The target is a putative two-component response regulatory protein from Bradyrhizobium.

Target sequence: MPRVLVVDDQKDVRAMISMVLRVNQFEVVEAGTAPDGLKLFRAQTFDVVIVDIYLEESNGLDLVSEMRRLVPDVPVVAVSGMSAFDGAAMSDELTRVVYLQKPFRPGELMNAVEMARTAVEGRAAAALSACAG

Starting binder: QTTTIANESVSIKFTLLEDDWLNVTITDKDGREYFIVLGGMTEKMVEEMVRRLREALDKSLLSLSEAARLVIKIYRELQQ

Backbone model:
């Protein structure tokens, strides 16, 4: 059963993401802050991380950068609800991250998760598209 | 449905999936990639986004991040 870490300070959003993932046979670990998320990330192995960019006391992309420093190919979905999704989020250095714009539906979340997992495999997103096509 | 546009600097692939969600993949000439998932994108909205991005690509070479920002800017304009 794949394991996912969800880091989002908005309880209702985090609960919705967790429900969708659990219905789709993921084991879900939740964090409400970047420090708690990093602590959990260091303690366990995750198949994908879902990180809100706008965490209350932290930049979620700083958390993603630290996670990628520890596990260079960890699959990442970065979620954003802010219209000020500016250039810092889209640096040429933090690539192979799937950006998911809030609000989103369950299918959009699951598509983003799949894209994130295949983006780090280098070939699996292309392979899945080839199989689908 | 899949549509791809490109110039010398970037290639932008648009895949419209069921339930009006759009996968956008932007690839530069070095093979670096951006992935953007956008909801609430009807066929007509995707056609307009493609049109605006094609016009932009005809006029200038964009970096990977510049193309990604333009996609999001157009998306926000179409959602309003």
């Amino acid at each position: 059963m794949p394991r996912v870490l969800v880091v989002d300070d908005q309880k209702d959003v985090r609960a919705m993401i967790s429900m969708v993932l659990r219905v789709n046979q993921f084991e879900v670990v939740e964090a409400g802050t970047a420090p708690d998320g990093l602590k959990l990330f260091r303690a366990q192995t995750f198949d994908v991380v879902i990180v809100d960019i706008y965490l209350e006391e932290s930049n979620g992309l700083d958390l993603v950068s630290e996670m990628r420093r520890l596990v260079p190919d960890v699959p990442v979905v970065a979620v954003s609800g802010m219209s000020a999704f500016d250039g810092a989020a889209m640096s040429d250095e933090l690539t192979r991250v799937v950006y998911l714009q809030k609000p989103f539906r369950p299918g959009e979340l699951m598509n983003a998760v799949e894209m994130a997992r295949t983006a780090v495999e280098g070939r699996a997103a292309a392979a899945l598209s080839a199989c689908a096509g | 449905q899949t549509t791809t546009i490109a110039n010398e600097s970037v290639s932008i692939k648009f895949t419209l999936l069921e339930d009006d969600w759009l996968n956008v993949t932007i690839t530069d000439k070095d093979g670096r990639e951006y992935f953007i998932v956008l909801g609430g994108m009807t066929e007509k909205m995707v056609e307009e986004m493609v049109r605006r991005l094609r016009e932009a690509l005809d006029k200038s070479l964009l970096s990977l991040s510049e193309a990604a920002r333009l996609v999001i800017k157009i998306y926000r304009e179409l959602q309003q």

Every structure and binding outcome here is computed, not measured.

## Design 1

In the starting binder, our first parent, Asn23 hydrogen-bonds to target Asn111, Phe35 lies against target Arg96, Val98, Met115 and Ala119, and Tyr75 touches target Gln101. What would you expect from Asn23→Trp + Phe35→Ile + Tyr75→Gln?

Prediction: Roughly unchanged binding, so the parent stays. Ile35 reaches less of the target and Trp23 gives up the hydrogen bond. Broader packing by Trp23 and a bond from Gln75 to target Gln101 may compensate.

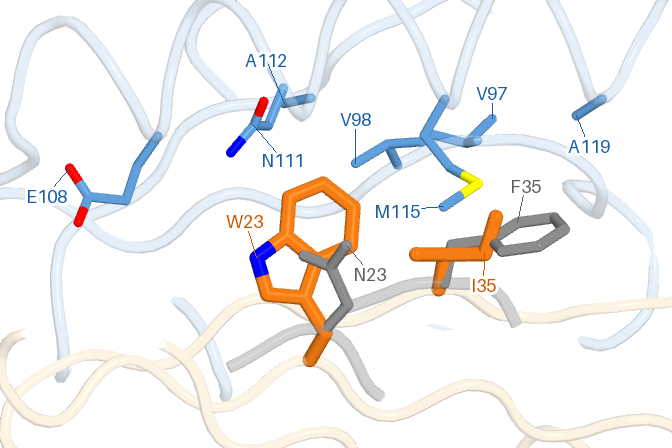
Phe35→Ile + Asn23→Trp near target Val98, Asn111 and Met115, with old side chains gray, new ones orange and target residues blue. The close-ups each come from a single predicted structure, whose polar contacts are dashed; the text counts only contacts that most of the models share.

## Design 2

Binder Leu64 grazes target Asp92, Ser65 touches target Met90, and Tyr75 meets target Gln101. Does Leu64→His + Ser65→Lys + Tyr75→Asn weaken the interaction?

Prediction: No, it is essentially unaffected. His64 and Lys65 hydrogen-bond to the target's Asp92 and Met90 backbone, respectively, perhaps offsetting contacts lost at binder positions 75 and 34.

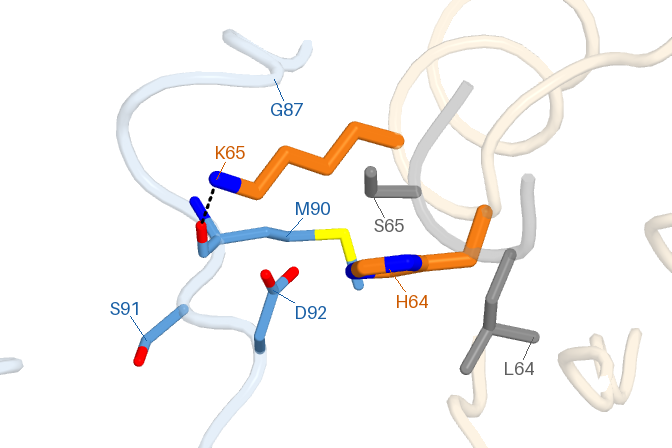
Ser65→Lys + Leu64→His beside target Met90 and Asp92.

## Design 3

Binder Val37 contacts target Leu100 and Ala112, while Gly39 and Arg76 hardly reach the target. Where does Val37→Trp + Gly39→Tyr + Arg76→Thr land relative to the parent?

Prediction: On par. The binder shifts, with Trp37 against target Val98, Met115 and Ala119, and Tyr39 hydrogen-bonded to target Glu108. Binder Asn23 loses its contacts, possibly canceling those gains.

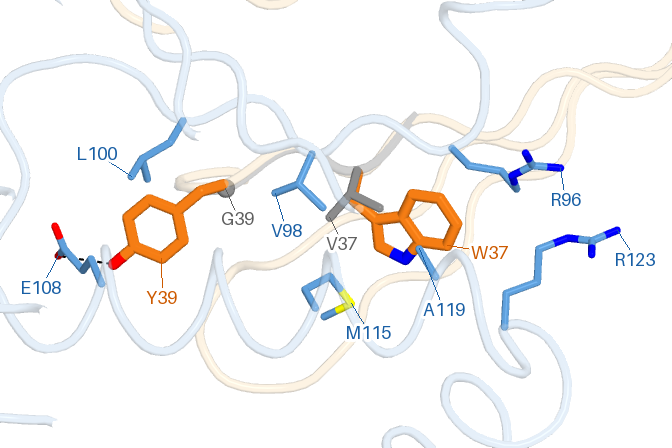
Val37→Trp + Gly39→Tyr near target Val98, Glu108 and Met115, with the old binder overlaid on the new pose.

## Design 4

Binder Tyr34 hydrogen-bonds to the target backbone at Met90 and Ser91, and Ile72 touches target Phe85. Does Tyr34→Met + Ile72→Phe favor binding or disfavor it?

Prediction: Favors it strongly, and this becomes the parent. Met34 retains packing against target Met90 and Tyr99, while Phe72 spans target Phe85 and Met90. Binder Glu33 and Phe35 gain backbone hydrogen bonds to target Thr95 and Val97. Flexible methionine may let the strands pair more closely, though either mutation could drive the gain.

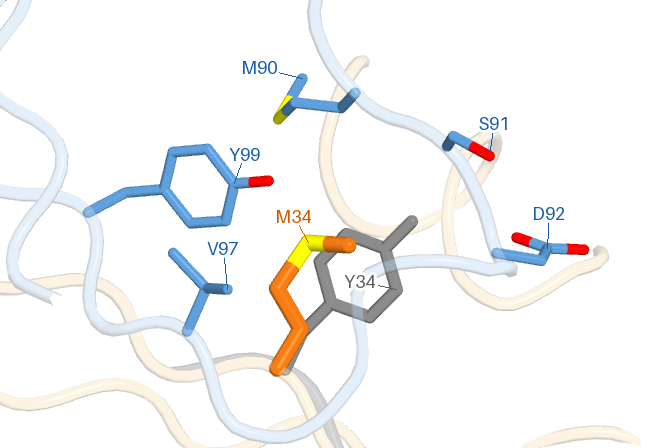
Tyr34→Met among target Met90, Ser91 and Tyr99.

## Design 5

Binder Phe35 covers the target's Val98 and Met115 patch, while Leu17 and Ile36 skim target Asn111 and Tyr99. Is the binder improved by Leu17→Ala + Phe35→Trp + Ile36→Thr?

Prediction: It appears not; binding worsens sharply. Trp35 still covers the patch and Thr36 adds a hydrogen bond, but Glu33 loses target Thr95 and Val37 loses target Leu100. The bigger ring, or two trimmed hydrophobic side chains, may unsettle the binder's sheet.

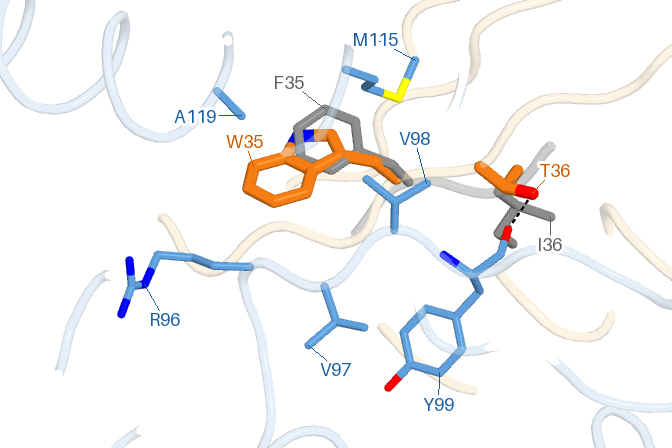
Phe35→Trp + Ile36→Thr near target Val98, Tyr99 and Met115.

## Design 6

Binder Trp21 rests on target Gly107, Glu108 and Asn111, Arg69 hydrogen-bonds to the target's Gly87 backbone, and Tyr75 touches target Gln101. What should we expect from Trp21→Thr + Arg69→Lys + Tyr75→Lys?

Prediction: Much stronger binding, probably, and all three carry forward. Lys75 hydrogen-bonds to target Gln101, but Thr21 keeps only target Glu108 and Lys69 makes just glancing contact. These sparser contacts do not readily explain the gain.

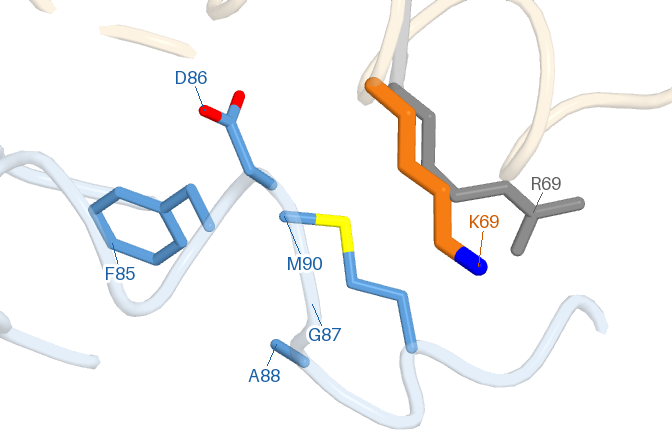
Arg69→Lys beside target Phe85, Asp86 and Gly87.

## Design 7

Binder Glu33 bonds to the target through its backbone, Val37 fits against target Leu100 and Ala112, and Ser63 grazes target Asp92. Does Glu33→Lys + Val37→Leu + Ser63→His weaken the interaction?

Prediction: Yes, greatly. The backbone bonds survive, but Leu37 trades target Leu100 for Asn111, which loses its hydrogen bond to binder Asn23. Leucine may crowd that spot, and Lys33 may repel nearby target Arg96.

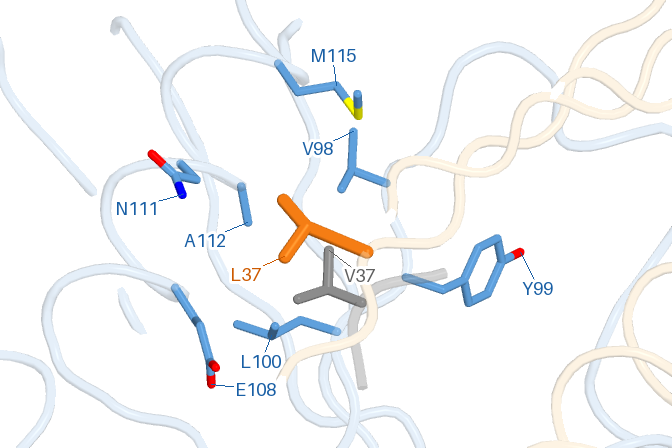
Val37→Leu among target Leu100, Asn111 and Ala112.

## Design 8

Binder Phe35 fills a largely nonpolar patch, and Arg76 forms a salt bridge with target Asp86. Where does Phe35→Glu + Arg76→Asn rank against the parent?

Prediction: Far below it. Glu35 keeps the backbone pairing but loses target Arg96 and Ala119, and the salt bridge disappears. Placing a charge against target Val98 and Met115 is probably costly too.

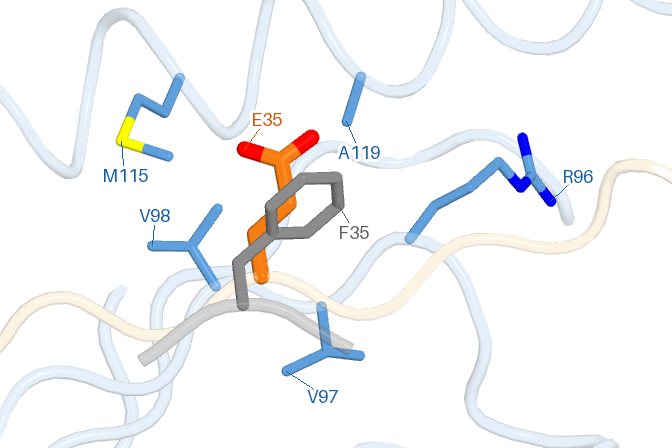
Phe35→Glu near target Arg96, Val98, Met115 and Ala119.

## Design 9

Binder Leu64 touches target Asp92, while Val46 and Ala67 make no lasting target contact. Does Val46→Thr + Leu64→Ile + Ala67→Val help binding or hinder it?

Prediction: Neither, it seems. Ile64 keeps the same partner and the other two stay off the interface, which likely explains the tie.

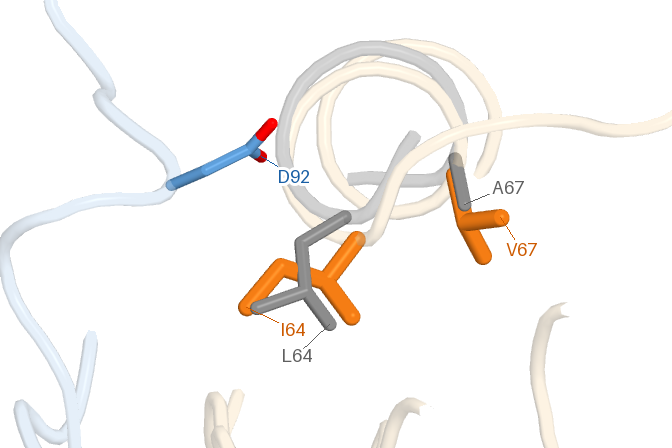
Leu64→Ile + Ala67→Val with target Asp92.

## Design 10

Binder Asn23 bonds to target Asn111, Arg32 touches target Asp92 and Thr95, and Val37 pairs with the target's Tyr99 backbone. Is Asn23→Gln + Arg32→Leu + Val37→Trp an improvement?

Prediction: It appears not; binding is much worse. The binder cannot be placed reliably, so contacts offer no explanation. Extra bulk may matter, but Trp37 is tolerated in Design 3, suggesting that context counts.

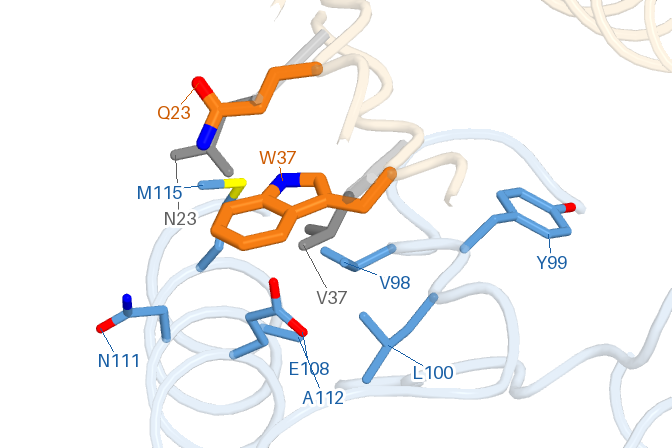
Val37→Trp + Asn23→Gln with target Leu100, Asn111 and Met115.

## Design 11

Binder Arg32 and Glu33 both engage target Thr95, while Phe72 contacts target Phe85, Met90 and Gln101. What would you expect of Arg32→Lys + Glu33→Asp + Phe72→Trp?

Prediction: Weaker binding, likely. Lys32 loses target Asp92, Asp33 its bond to target Thr95, and Trp72 target Met90. Each swap is chemically conservative, but the small losses may add up.

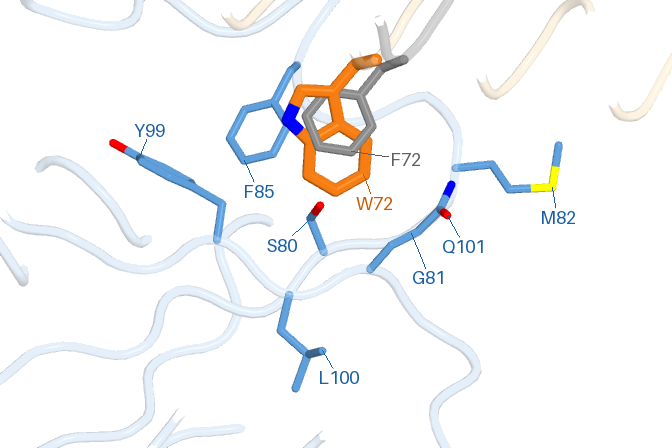
Phe72→Trp near target Phe85, Tyr99 and Gln101.

## Design 12

Binder Thr2 is off the interface, Ser65 hydrogen-bonds to target Asp92, and Phe72 leans on target Phe85, Met90 and Gln101. Does Thr2→Glu + Ser65→Gly + Phe72→Tyr loosen the interaction?

Prediction: No, it hardly changes. Gly65 loses contact, suggesting the serine's bonds are dispensable. Tyr72 keeps target Phe85 and Gln101, while binder Met34 picks up target Met90.

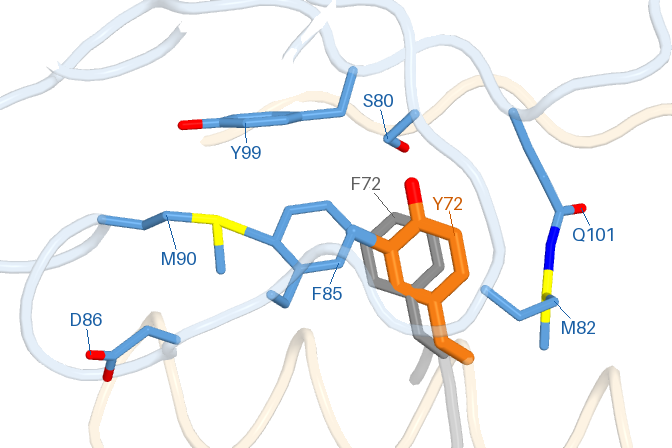
Phe72→Tyr among target Phe85, Met90 and Gln101.

## Design 13

Binder Leu17 grazes target Asn111, Asn23 hydrogen-bonds to it, and Arg76 pairs with target Asp86. Where does Leu17→Arg + Asn23→Ser + Arg76→Val land?

Prediction: Far below the parent. The shorter Ser23 loses the hydrogen bond, Val76 loses the salt bridge, and Arg17 adds no firm contact. Either loss could contribute.

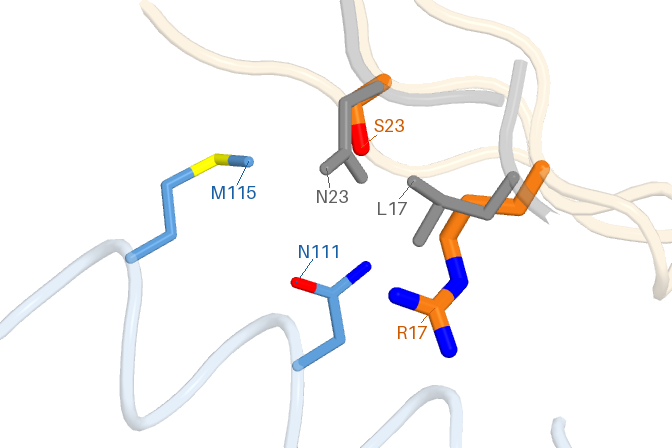
Asn23→Ser + Leu17→Arg beside target Asn111 and Met115.

## Design 14

Binder Thr21 touches target Glu108, while Ala68 and Lys69 only brush the target around Met90 and Phe85. Does Thr21→Ile + Ala68→Gly + Lys69→Arg favor binding or disfavor it?

Prediction: Favors it, giving a new parent. Ile21 keeps target Glu108, now also touched by binder Val37, and Arg69 settles against target Phe85 and Gly87. Closer packing may be responsible, although Gly68 makes no steady contact and Lys75 loses its bond to target Gln101.

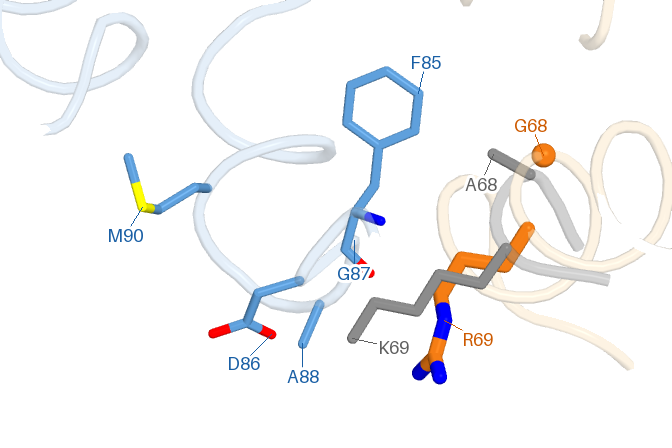
Lys69→Arg + Ala68→Gly near target Phe85, Gly87 and Met90.

## Design 15

Binder Arg51 is off the interface, and Lys75 now just skims target Gln101. Is the binder improved by Arg51→Lys + Lys75→Tyr?

Prediction: It appears not; little changes. Lys51 and Tyr75 engage the target as little as their predecessors, the likely reason.

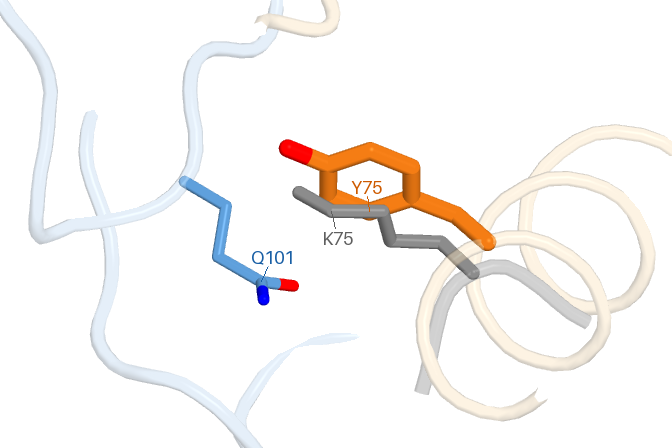
Lys75→Tyr beside target Gln101.

## Design 16

Binder Ser11 and Ser60 have no consistent target partners. What would you expect from Ser11→Thr + Ser60→Ala?

Prediction: About the same binding. Neither replacement engages the target, so these mild swaps probably leave the interface largely alone.

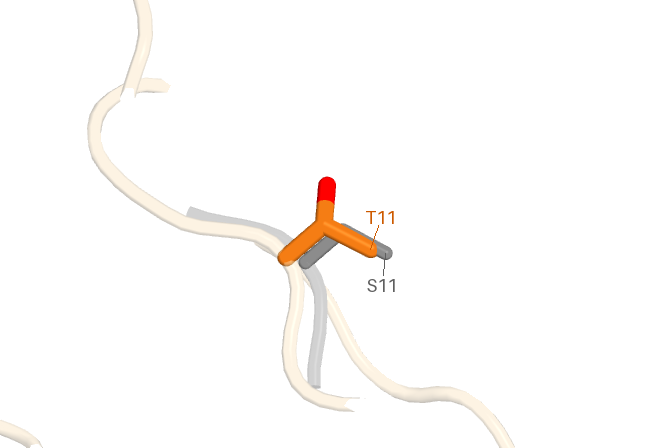
Ser11→Thr, with no target residue close enough to draw.

## Design 17

Binder Arg32 touches target Thr95, Ile36 grazes target Tyr99, and Arg69 lies on target Phe85 and Gly87. Does Arg32→Leu + Ile36→Leu + Arg69→Pro weaken the interaction?

Prediction: No, it holds about level. Leu32 keeps target Thr95, Leu36 rests against target Tyr99, and Pro69 contacts target Phe85 and Met90. Proline often strains helices, but this packing may cover any cost.

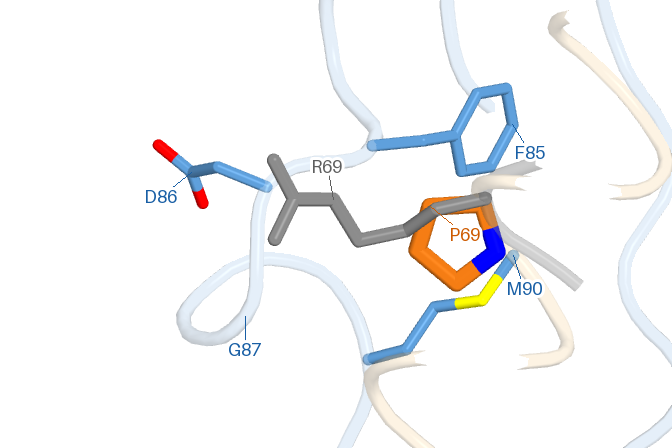
Arg69→Pro near target Phe85, Gly87 and Met90.

## What this target wants

Design 14 is the best overall, with predicted binding far above the start. It carries Trp21→Ile + Tyr34→Met + Ala68→Gly + Ile72→Phe + Tyr75→Lys.

Final binder: QTTTIANESVSIKFTLLEDDILNVTITDKDGREMFIVLGGMTEKMVEEMVRRLREALDKSLLSLSEAGRLVFKIKRELQQ

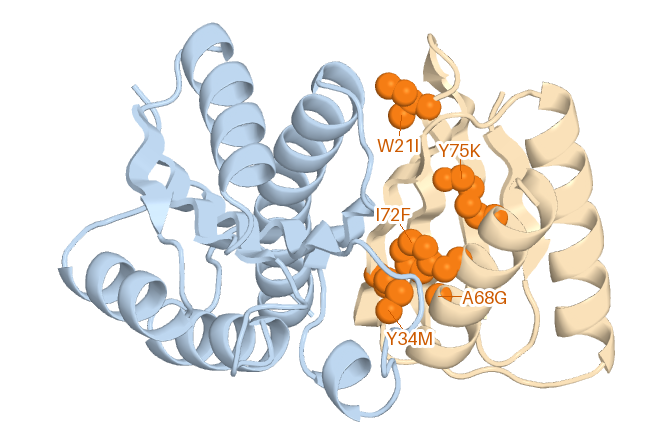
The final complex, with the target pale blue, the binder pale orange and side chains that differ from the start as orange spheres.

The predictions favor a binder strand, residues 33 to 37, whose backbone pairs with target Arg96, Val97 and Tyr99. Its preferred side chains are acidic Glu33 beside target Arg96, flexible Met34 on target Tyr99, hydrophobic Phe35 over target Val98, Met115 and Ala119, and compact Val37 against target Leu100 and Ala112.

Around that strand, they favor binder Asn23 hydrogen-bonding to target Asn111, a modest side chain at 21 against target Glu108, and phenylalanine or tyrosine at 72 against target Phe85. Binder positions 65, 69 and 75 look more forgiving.

The predictions argue against a charge at binder position 35, tryptophan at 35 or 72, and, in the improved parents, enlarging Val37 or replacing Asn23 or Arg76. Because the mutations always come in groups, each of these preferences remains an inference.